# A nanobody against a bacterial DUF4242 domain-containing protein

The binder covers a surface of the bacterial DUF4242 domain-containing protein where a helix lies beside a β-strand. The binding effects described here are predictions, and the structures are likewise computed rather than measured.

Target sequence: MSHVVVERSFPTPQSDAELSVVEDRLAPCSELYGVVWKRSVVSVDRRHMICEYDAPDAETVRKVQREAGATFDHIWSGEVIES

Starting nanobody: EVQLVESGGGLVQAGGSLRLFCAASGFTVSDYSMAWLRQAPGKRREWVADINIEGNIYYADSVKDRFTISRDNAKNTVSLQMNSLKPEDTAIYFCARLDFTKLPGTDLYVLTKTYWGQGTQVTVSS

Predicted complex (target, then binder):
Amino acid sequence: MSHVVVERSFPTPQSDAELSVVEDRLAPCSELYGVVWKRSVVSVDRRHMICEYDAPDAETVRKVQREAGATFDHIWSGEVIES
Amino acid sequence: EVQLVESGGGLVQAGGSLRLFCAASGFTVSDYSMAWLRQAPGKRREWVADINIEGNIYYADSVKDRFTISRDNAKNTVSLQMNSLKPEDTAIYFCARLDFTKLPGTDLYVLTKTYWGQGTQVTVSS
């Protein structure tokens, strides 16, 4: 399992519910492919969101995004560094 | 245990009104961002309205000026007043709790989990 990051942008600021719909939309396909949503971090202007997943690899996460019809800017694998 | 139970759905003629209720247990509604979403047959679930921790209220453009979200802290409920209903408002309506938390020492919010009720059916006939 890898830690995978998806970067997203929105043309207008998003409310809490608007942001939550992103993961709700992804959930059925994510479950099918073993992609587990961990958290999403939202920019102060609410136009940018970073979504973090545990997944087999970044290509699996990319497949889930495309099949669920979600848009994204970048997807990459990485490690979490915490203080 | 976190539970959300929606009620108040039913059949109504176009132009009519309904009030939906979401009874929450296991938490206090004013401590969380709360939302109403809906799902029409064959469609994806879409946002309708939310009220955040700070009390700011937001609506989808399609329901703005017709729907009103509110919460009743004494009853621990969230409500959705729906006026001037249209056939396109026909859907299952879901109440949701959204776990947005502020990262310590920052102005950033993190969403980590969502909770959904079972939904209540609203049908608007023409």

Numbering is sequential along each chain, not by an antibody scheme. Binder residues S33, W47, D50, Y58, L98 and F100 surround the start of the target helix (S15 to S20), and binder R45 forms a salt bridge with target D24. CDR3 residues 108 to 111 run along the target strand (W37 to V42). Each step makes substitutions in the template, the best design so far, and is compared with it.

## CDR3 between the helix and the strand

Step 1 makes L98V/F100L, where L98 touches target D16, A17 and S20, and F100 touches target D16 and L19. The result is a predicted gain, and this variant becomes the template. V98 gives up target A17 and L100 gives up target L19, while binder L111 moves from target S20 to L19. Binder T114 now reaches target S20, and W47 reaches target S15. With L111 in place, the smaller pair may let neighbouring residues settle against the helix.

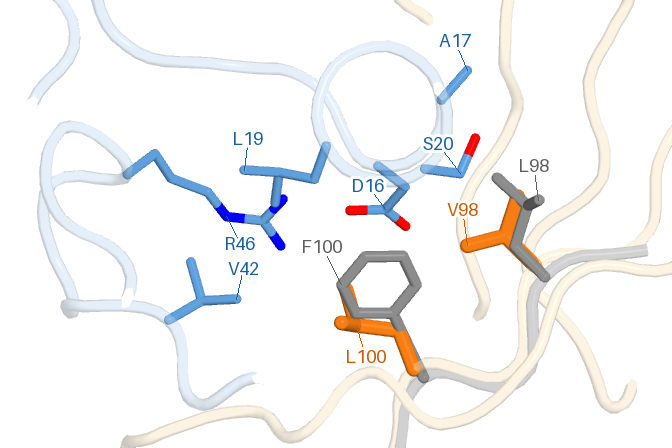
L98V/F100L near target D16, A17, L19 and S20, with old side chains gray, new ones orange and target residues blue. These views use one predicted model apiece and draw its polar contacts as dashes; the discussion ignores those that don't recur across predictions.

Step 2 makes L111F/K113R. L111 lies against target L19 and W37 and shares a backbone hydrogen bond with target S40, whereas K113 only grazes W37. The variant is predicted to bind worse and is set aside. F111 adds packing against target S20 and S40, R113 stays peripheral, and binder W47 loses target S15. The ring may slightly alter the binder's seating, though neither substitution is isolated.

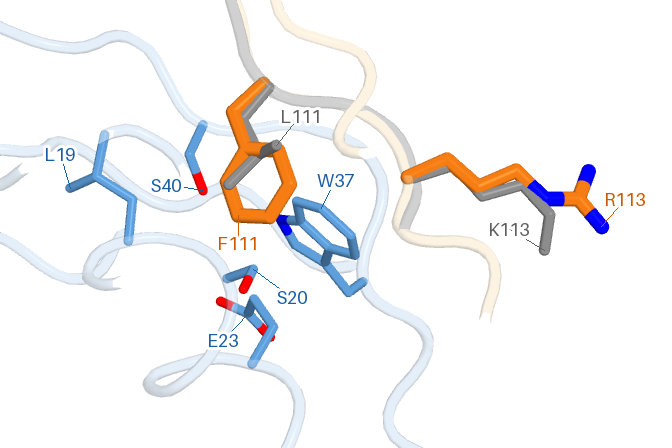
L111F/K113R near target L19, S20, W37 and S40.

Step 3 combines V98L/L100F/K113R. V98 touches target D16 and S20, L100 touches D16, and K113 skims target W37. A predicted loss leaves the template unchanged. The starting contacts of positions 98 and 100 return, and those acquired in step 1 disappear. That reversal probably accounts for the loss, although R113 may contribute.

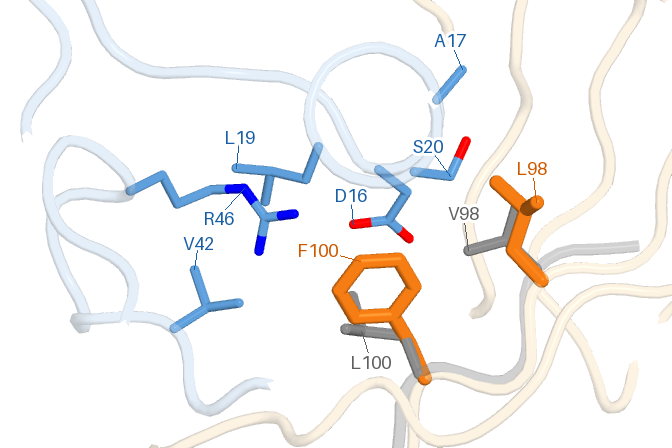
V98L/L100F beside target D16, A17, L19 and S20.

Step 4, L100F/L111F, replaces one leucine on target D16 and another on target L19 and W37. The predicted loss is large, and the template stays. F100 extends to target L19, V42 and R46, F111 adds packing on target S20 and S40, and binder W47 leaves target S15. The broader contacts do not explain the loss; the two rings may fit poorly alongside binder V98.

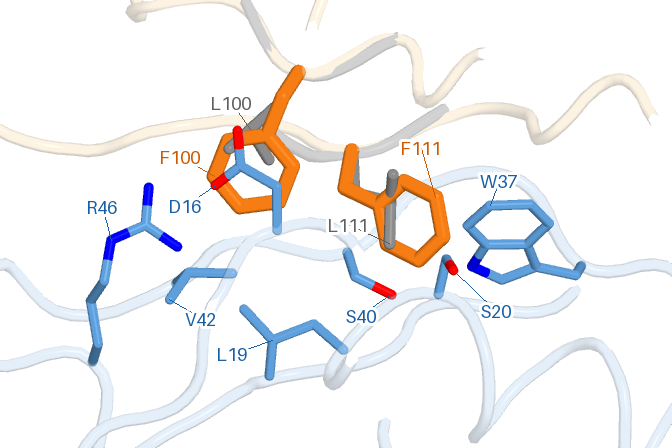
L100F/L111F among target D16, L19, S20, W37, V42 and R46.

Step 5 makes L100F/T114I, at residues touching target D16 and S20, respectively. The variant is predicted to bind far worse and is dropped. No reliable arrangement of the complex emerges. Isoleucine removes a hydroxyl and adds bulk beside the polar target S20, which may be unfavourable.

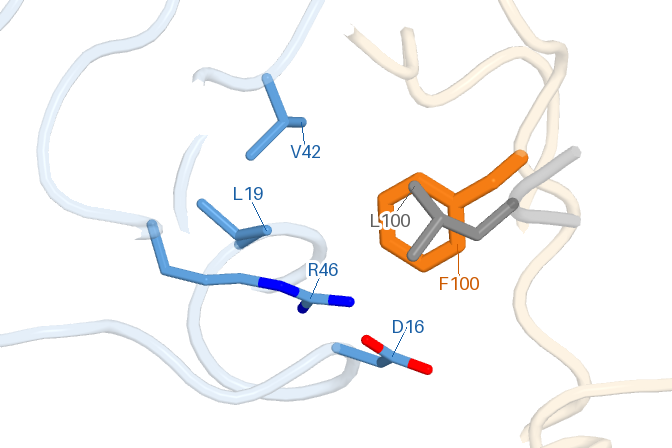
L100F laid onto the template's pose, near target D16, L19, V42 and R46.

Step 6 makes V98L/T114I. Both old residues touch target S20, and V98 also touches target D16. A large predicted loss keeps the template in place. The binder cannot be positioned with confidence, and the substitution shared with step 5, T114I, is a plausible but unproven cause.

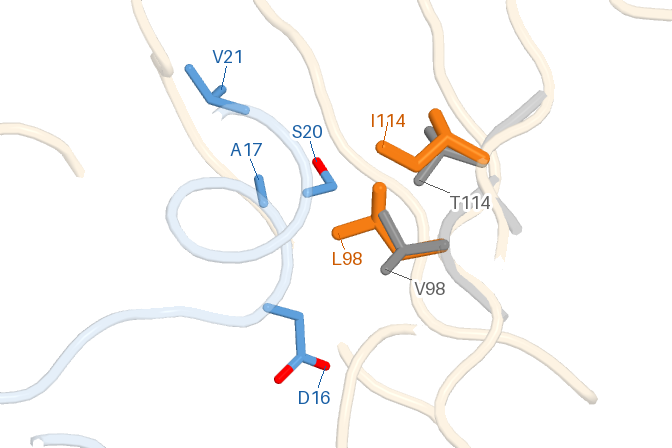
V98L/T114I laid onto the template's pose, near target D16, A17, S20 and V21.

## The strand edge and neighbouring helix contacts

Step 7 introduces S33G/L108Q/Y109S. In CDR1, S33 hydrogen-bonds to target D16; in CDR3, L108 rests on target V41 and S43, and Y109 pairs its backbone with target V42. This variant is predicted to bind much worse and is discarded. The binder shifts: G33 has no steady contact, Q108 meets target G69, and S109 brushes target R66, E67 and G69. Binder D50 loses its bond to the target D16 backbone, and W47 loses target S15. Weakening the helix and strand contacts together probably lets the binder slide.

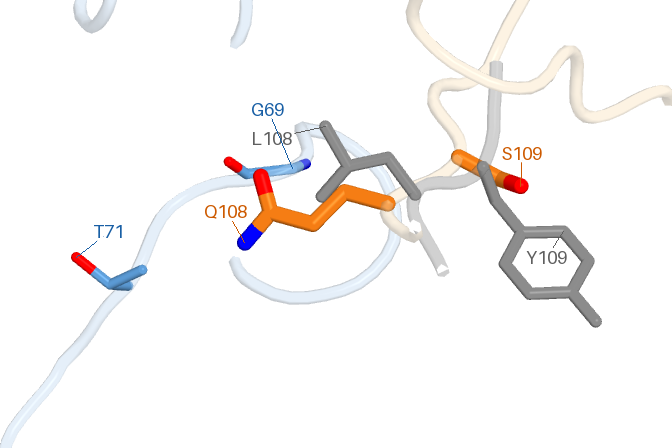
L108Q/Y109S near target G69 and T71, with the old binder laid onto the new pose.

Step 8 makes D107N/V110I/T112L. V110 rests on target R39, while D107 grazes target V44 and T112 skims target W37, K38 and R39. The outcome is a large predicted loss, so none is retained. I110 touches target V41 instead of R39, N107 has no stable partner, and L112 remains marginal. These modest contact changes do not explain the size of the loss.

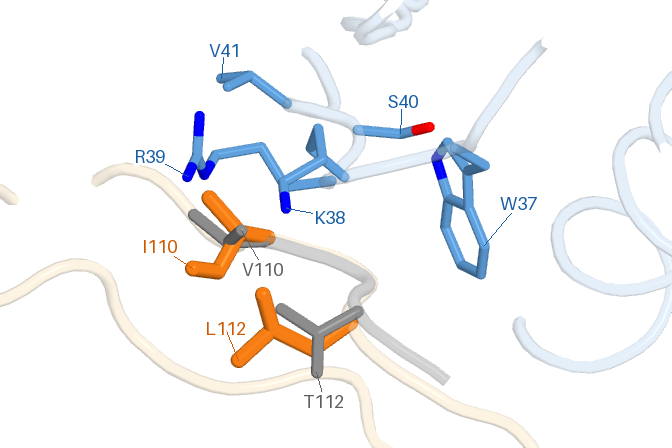
V110I/T112L along target W37 to V41.

Step 9 makes L111F/T114I, changing the leucine on target L19 and W37 and the threonine on target S20. The template is kept, as the variant is predicted to bind far worse. Its contacts cannot be assigned reliably. Every variant carrying I114 behaves this way, which suggests that the position tolerates isoleucine poorly.

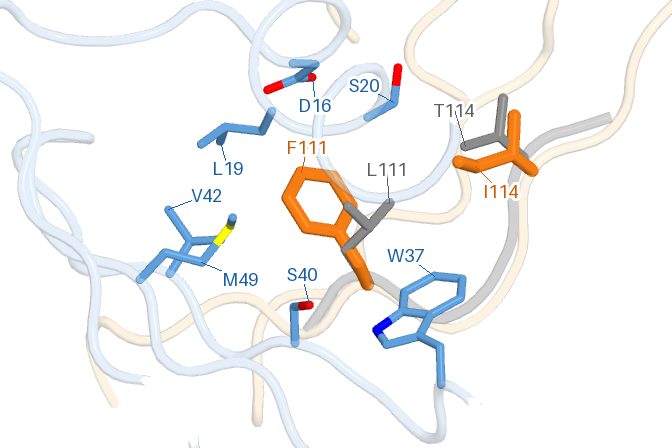
L111F/T114I near target L19, S20, W37 and S40.

Step 10 introduces three aromatic residues, L108Y/V110W/L111Y. L108 touches target V41 and S43, V110 touches target R39, and L111 touches target L19 and W37. A large predicted loss rules the set out. Y108 keeps only target V41, W110 spans target R39 and V41, and Y111 leaves target L19 while adding packing on S20, S40 and M49. Binder L100 and Y109 gain contacts, but W47 loses target S15. The combined bulk may distort the loop's fit along the strand.

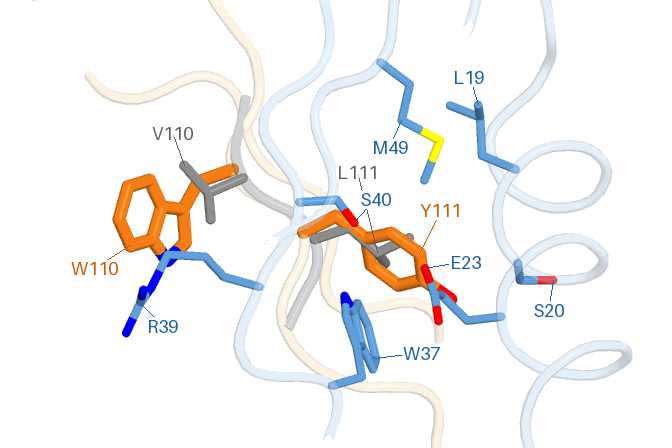
V110W/L111Y near target L19, S20, W37, R39, S40 and M49.

Step 11 makes V98L/L108F/T114V. V98 touches target D16 and S20, L108 touches target V41 and S43, and T114 touches S20. The variant is predicted to bind much worse and is not kept. Its placement is uncertain. Valine resembles threonine in shape, so the missing hydroxyl at 114 may matter, although the other substitutions could also be responsible.

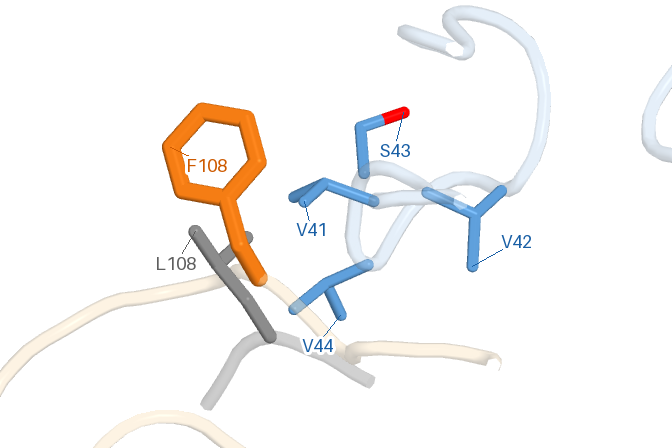
L108F beside target V41, V42, S43 and V44.

Step 12, V98L/V110R, replaces one valine on target D16 and S20 and another on target R39. It brings a large predicted loss, and the template stands. No dependable complex is obtained. R110 would put a positive charge beside target R39, making repulsion a reasonable inference.

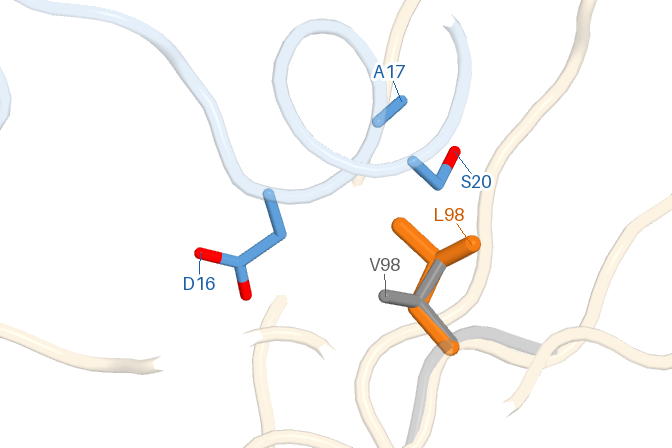
V98L laid onto the template's pose, near target D16, A17 and S20.

Step 13 makes Y109M/L111R/T112I. Y109 and L111 form backbone hydrogen bonds with target V42 and S40, respectively; L111 also touches target L19 and W37, and T112 lightly brushes the strand. The predicted loss is large, and the variant is dropped. The model leaves its position unresolved, perhaps because a charged arginine suits the nonpolar target L19 and W37 poorly.

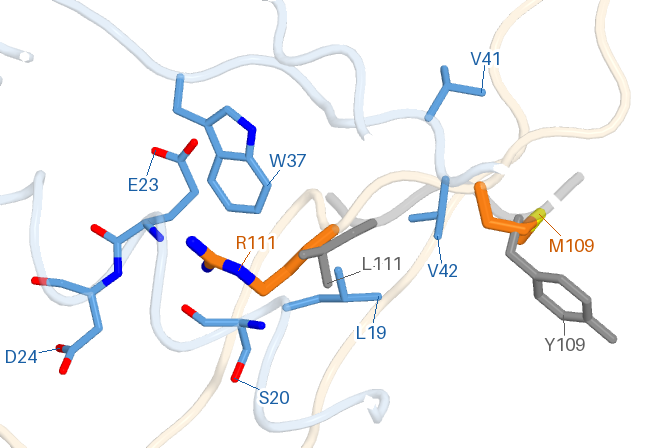
Y109M/L111R laid onto the template's pose, near target L19, S20, W37, V41 and V42.

Step 14 makes L108N/K113R, where L108 covers target V41 and S43 and K113 grazes target W37. The variant is predicted to bind worse, so the template remains. N108 retains V41 but loses S43, and R113 still scarcely reaches W37. A polar amide probably covers the target valine less well than leucine does.

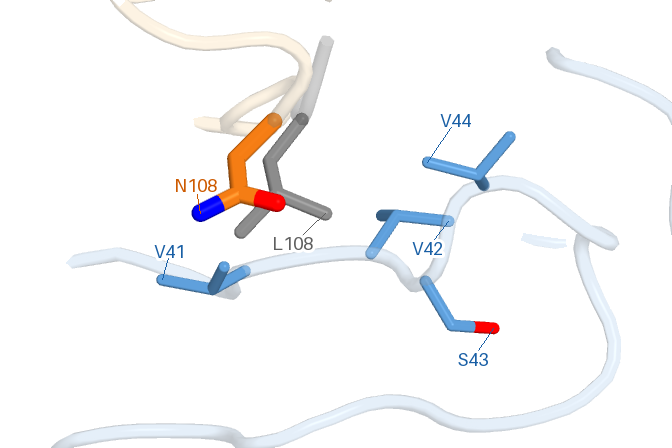
L108N beside target V41, V42, S43 and V44.

## The start of the helix and the adjoining strand

Step 15 introduces D50K/Y109Q/L111V. In CDR2, D50 hydrogen-bonds to target S15 and the backbone of target D16 and A17. Y109 and L111 pair with the strand, and L111 touches target L19 and W37. A large predicted loss follows, and nothing is carried forward. No trustworthy contacts can be read. A carboxylate suits the exposed backbone NH groups at the start of a helix, so lysine is probably a poor replacement, while V111 may be too short.

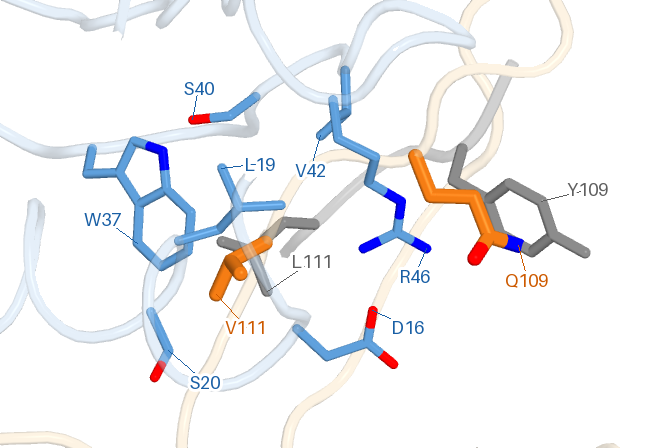
Y109Q/L111V laid onto the template's pose, near target L19, W37, S40 and V42.

Step 16 makes V98L/L100F/L111F. V98 touches target D16 and S20, L100 touches D16, and L111 touches target L19 and W37. The variant is predicted to bind better and becomes the template. L98 regains target A17, F100 regains L19, and F111 lies on S20 and W37 while keeping its backbone bond to target S40. Binder R45 gains a backbone hydrogen bond to target R25, whereas binder W47 and T114 lose target S15 and S20, respectively. Only L98 distinguishes this variant from that of step 4, suggesting that the two rings need the longer side chain there to sit well.

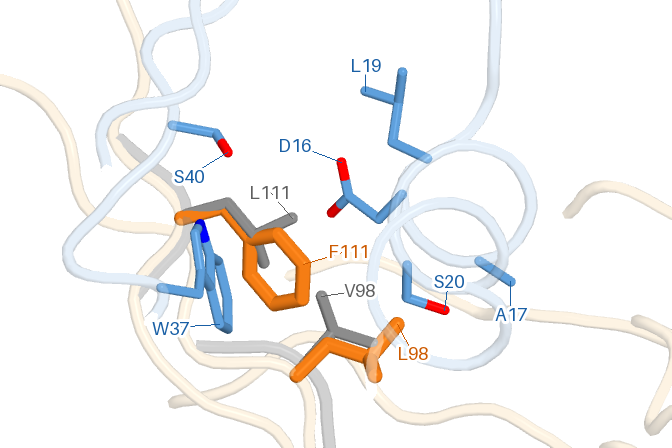
V98L/L111F near target D16, A17, L19, S20, W37 and S40.

Step 17 makes S33T/F111L/K113R. S33 hydrogen-bonds to target D16, F111 rests on target S20 and W37, and K113 skims W37. The predicted loss is large, and the template is retained. The complex is poorly defined. The step 3 variant, which differs only in having S33, keeps a defined interface, so threonine's extra methyl group may interfere near target D16.

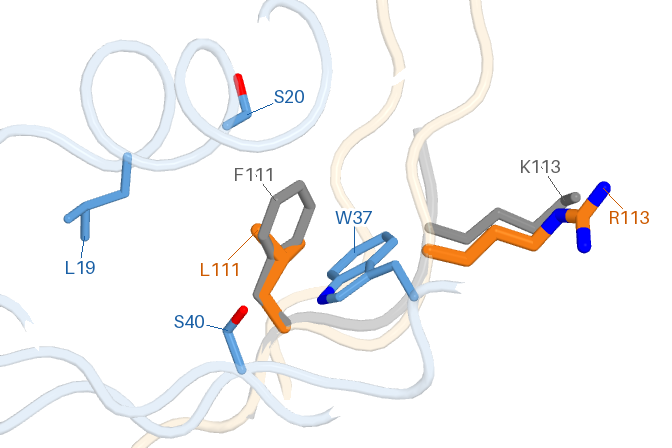
F111L/K113R near target L19, S20, W37 and S40.

Step 18 makes Y109H/F111L, where Y109 pairs with the target V42 backbone and F111 touches target S20 and W37. This variant is predicted to bind far worse and is set aside. It has no reliable placement. Because it differs from the starting nanobody only by Y109H, tyrosine may help hold the loop in shape, even though its bond to the target uses the backbone.

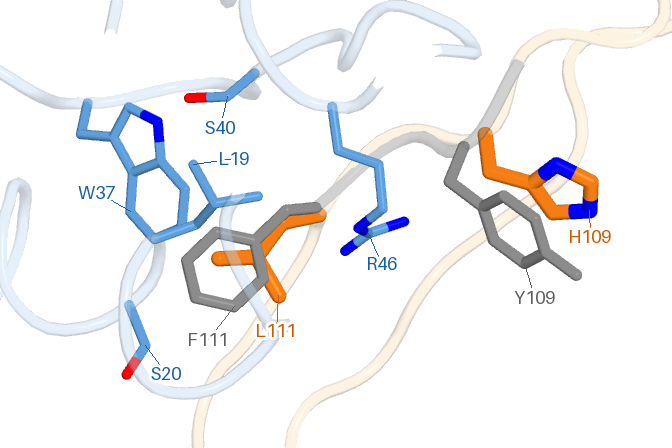
Y109H/F111L laid onto the template's pose, near target L19, S20, W37, S40 and R46.

## The whole interface

The best design overall comes from step 16. Positions 98 and 100 have returned to their starting residues, leaving L111F as the only net substitution. The design is predicted to bind far better than the starting nanobody, and its interface is modelled with confidence.

Final nanobody: EVQLVESGGGLVQAGGSLRLFCAASGFTVSDYSMAWLRQAPGKRREWVADINIEGNIYYADSVKDRFTISRDNAKNTVSLQMNSLKPEDTAIYFCARLDFTKLPGTDLYVFTKTYWGQGTQVTVSS

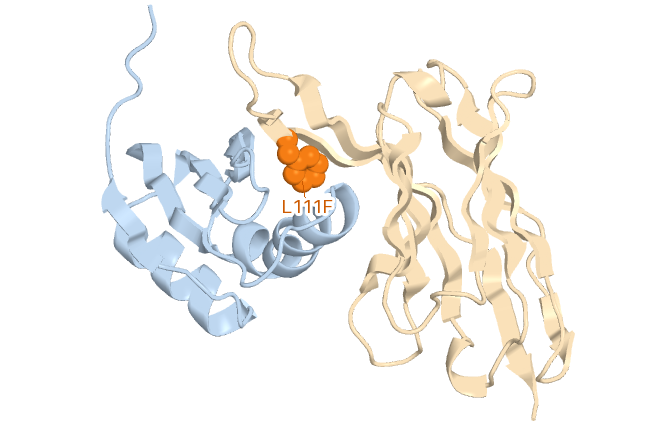
The final complex, with the target pale blue, the binder pale orange and the L111F side chain as orange spheres.

On the target helix, the predictions favor a small hydroxyl side chain at binder position 33 for target D16 and a carboxylate at position 50 for target S15 and the adjacent backbone. They favor binder L98, F100 and F111 as a set, covering target D16, A17, L19, S20 and W37; the same rings with V98 give a large predicted loss. Framework W47 against target A17 and E18, and R45 and W116 against target D24, also support the modelled interface, although they are never varied.

Along the strand, the predictions favor backbone pairing of binder 109 and 111 with target V42 and S40, with tyrosine at 109 and moderate aliphatic side chains at 108 and 110. They disfavor positive charge at 50, 110 or 111, polar replacements at 108, several added aromatics along the strand, and nonpolar replacements for T114. Most of these cautions rest on combined substitutions, so they apply less firmly to any single change.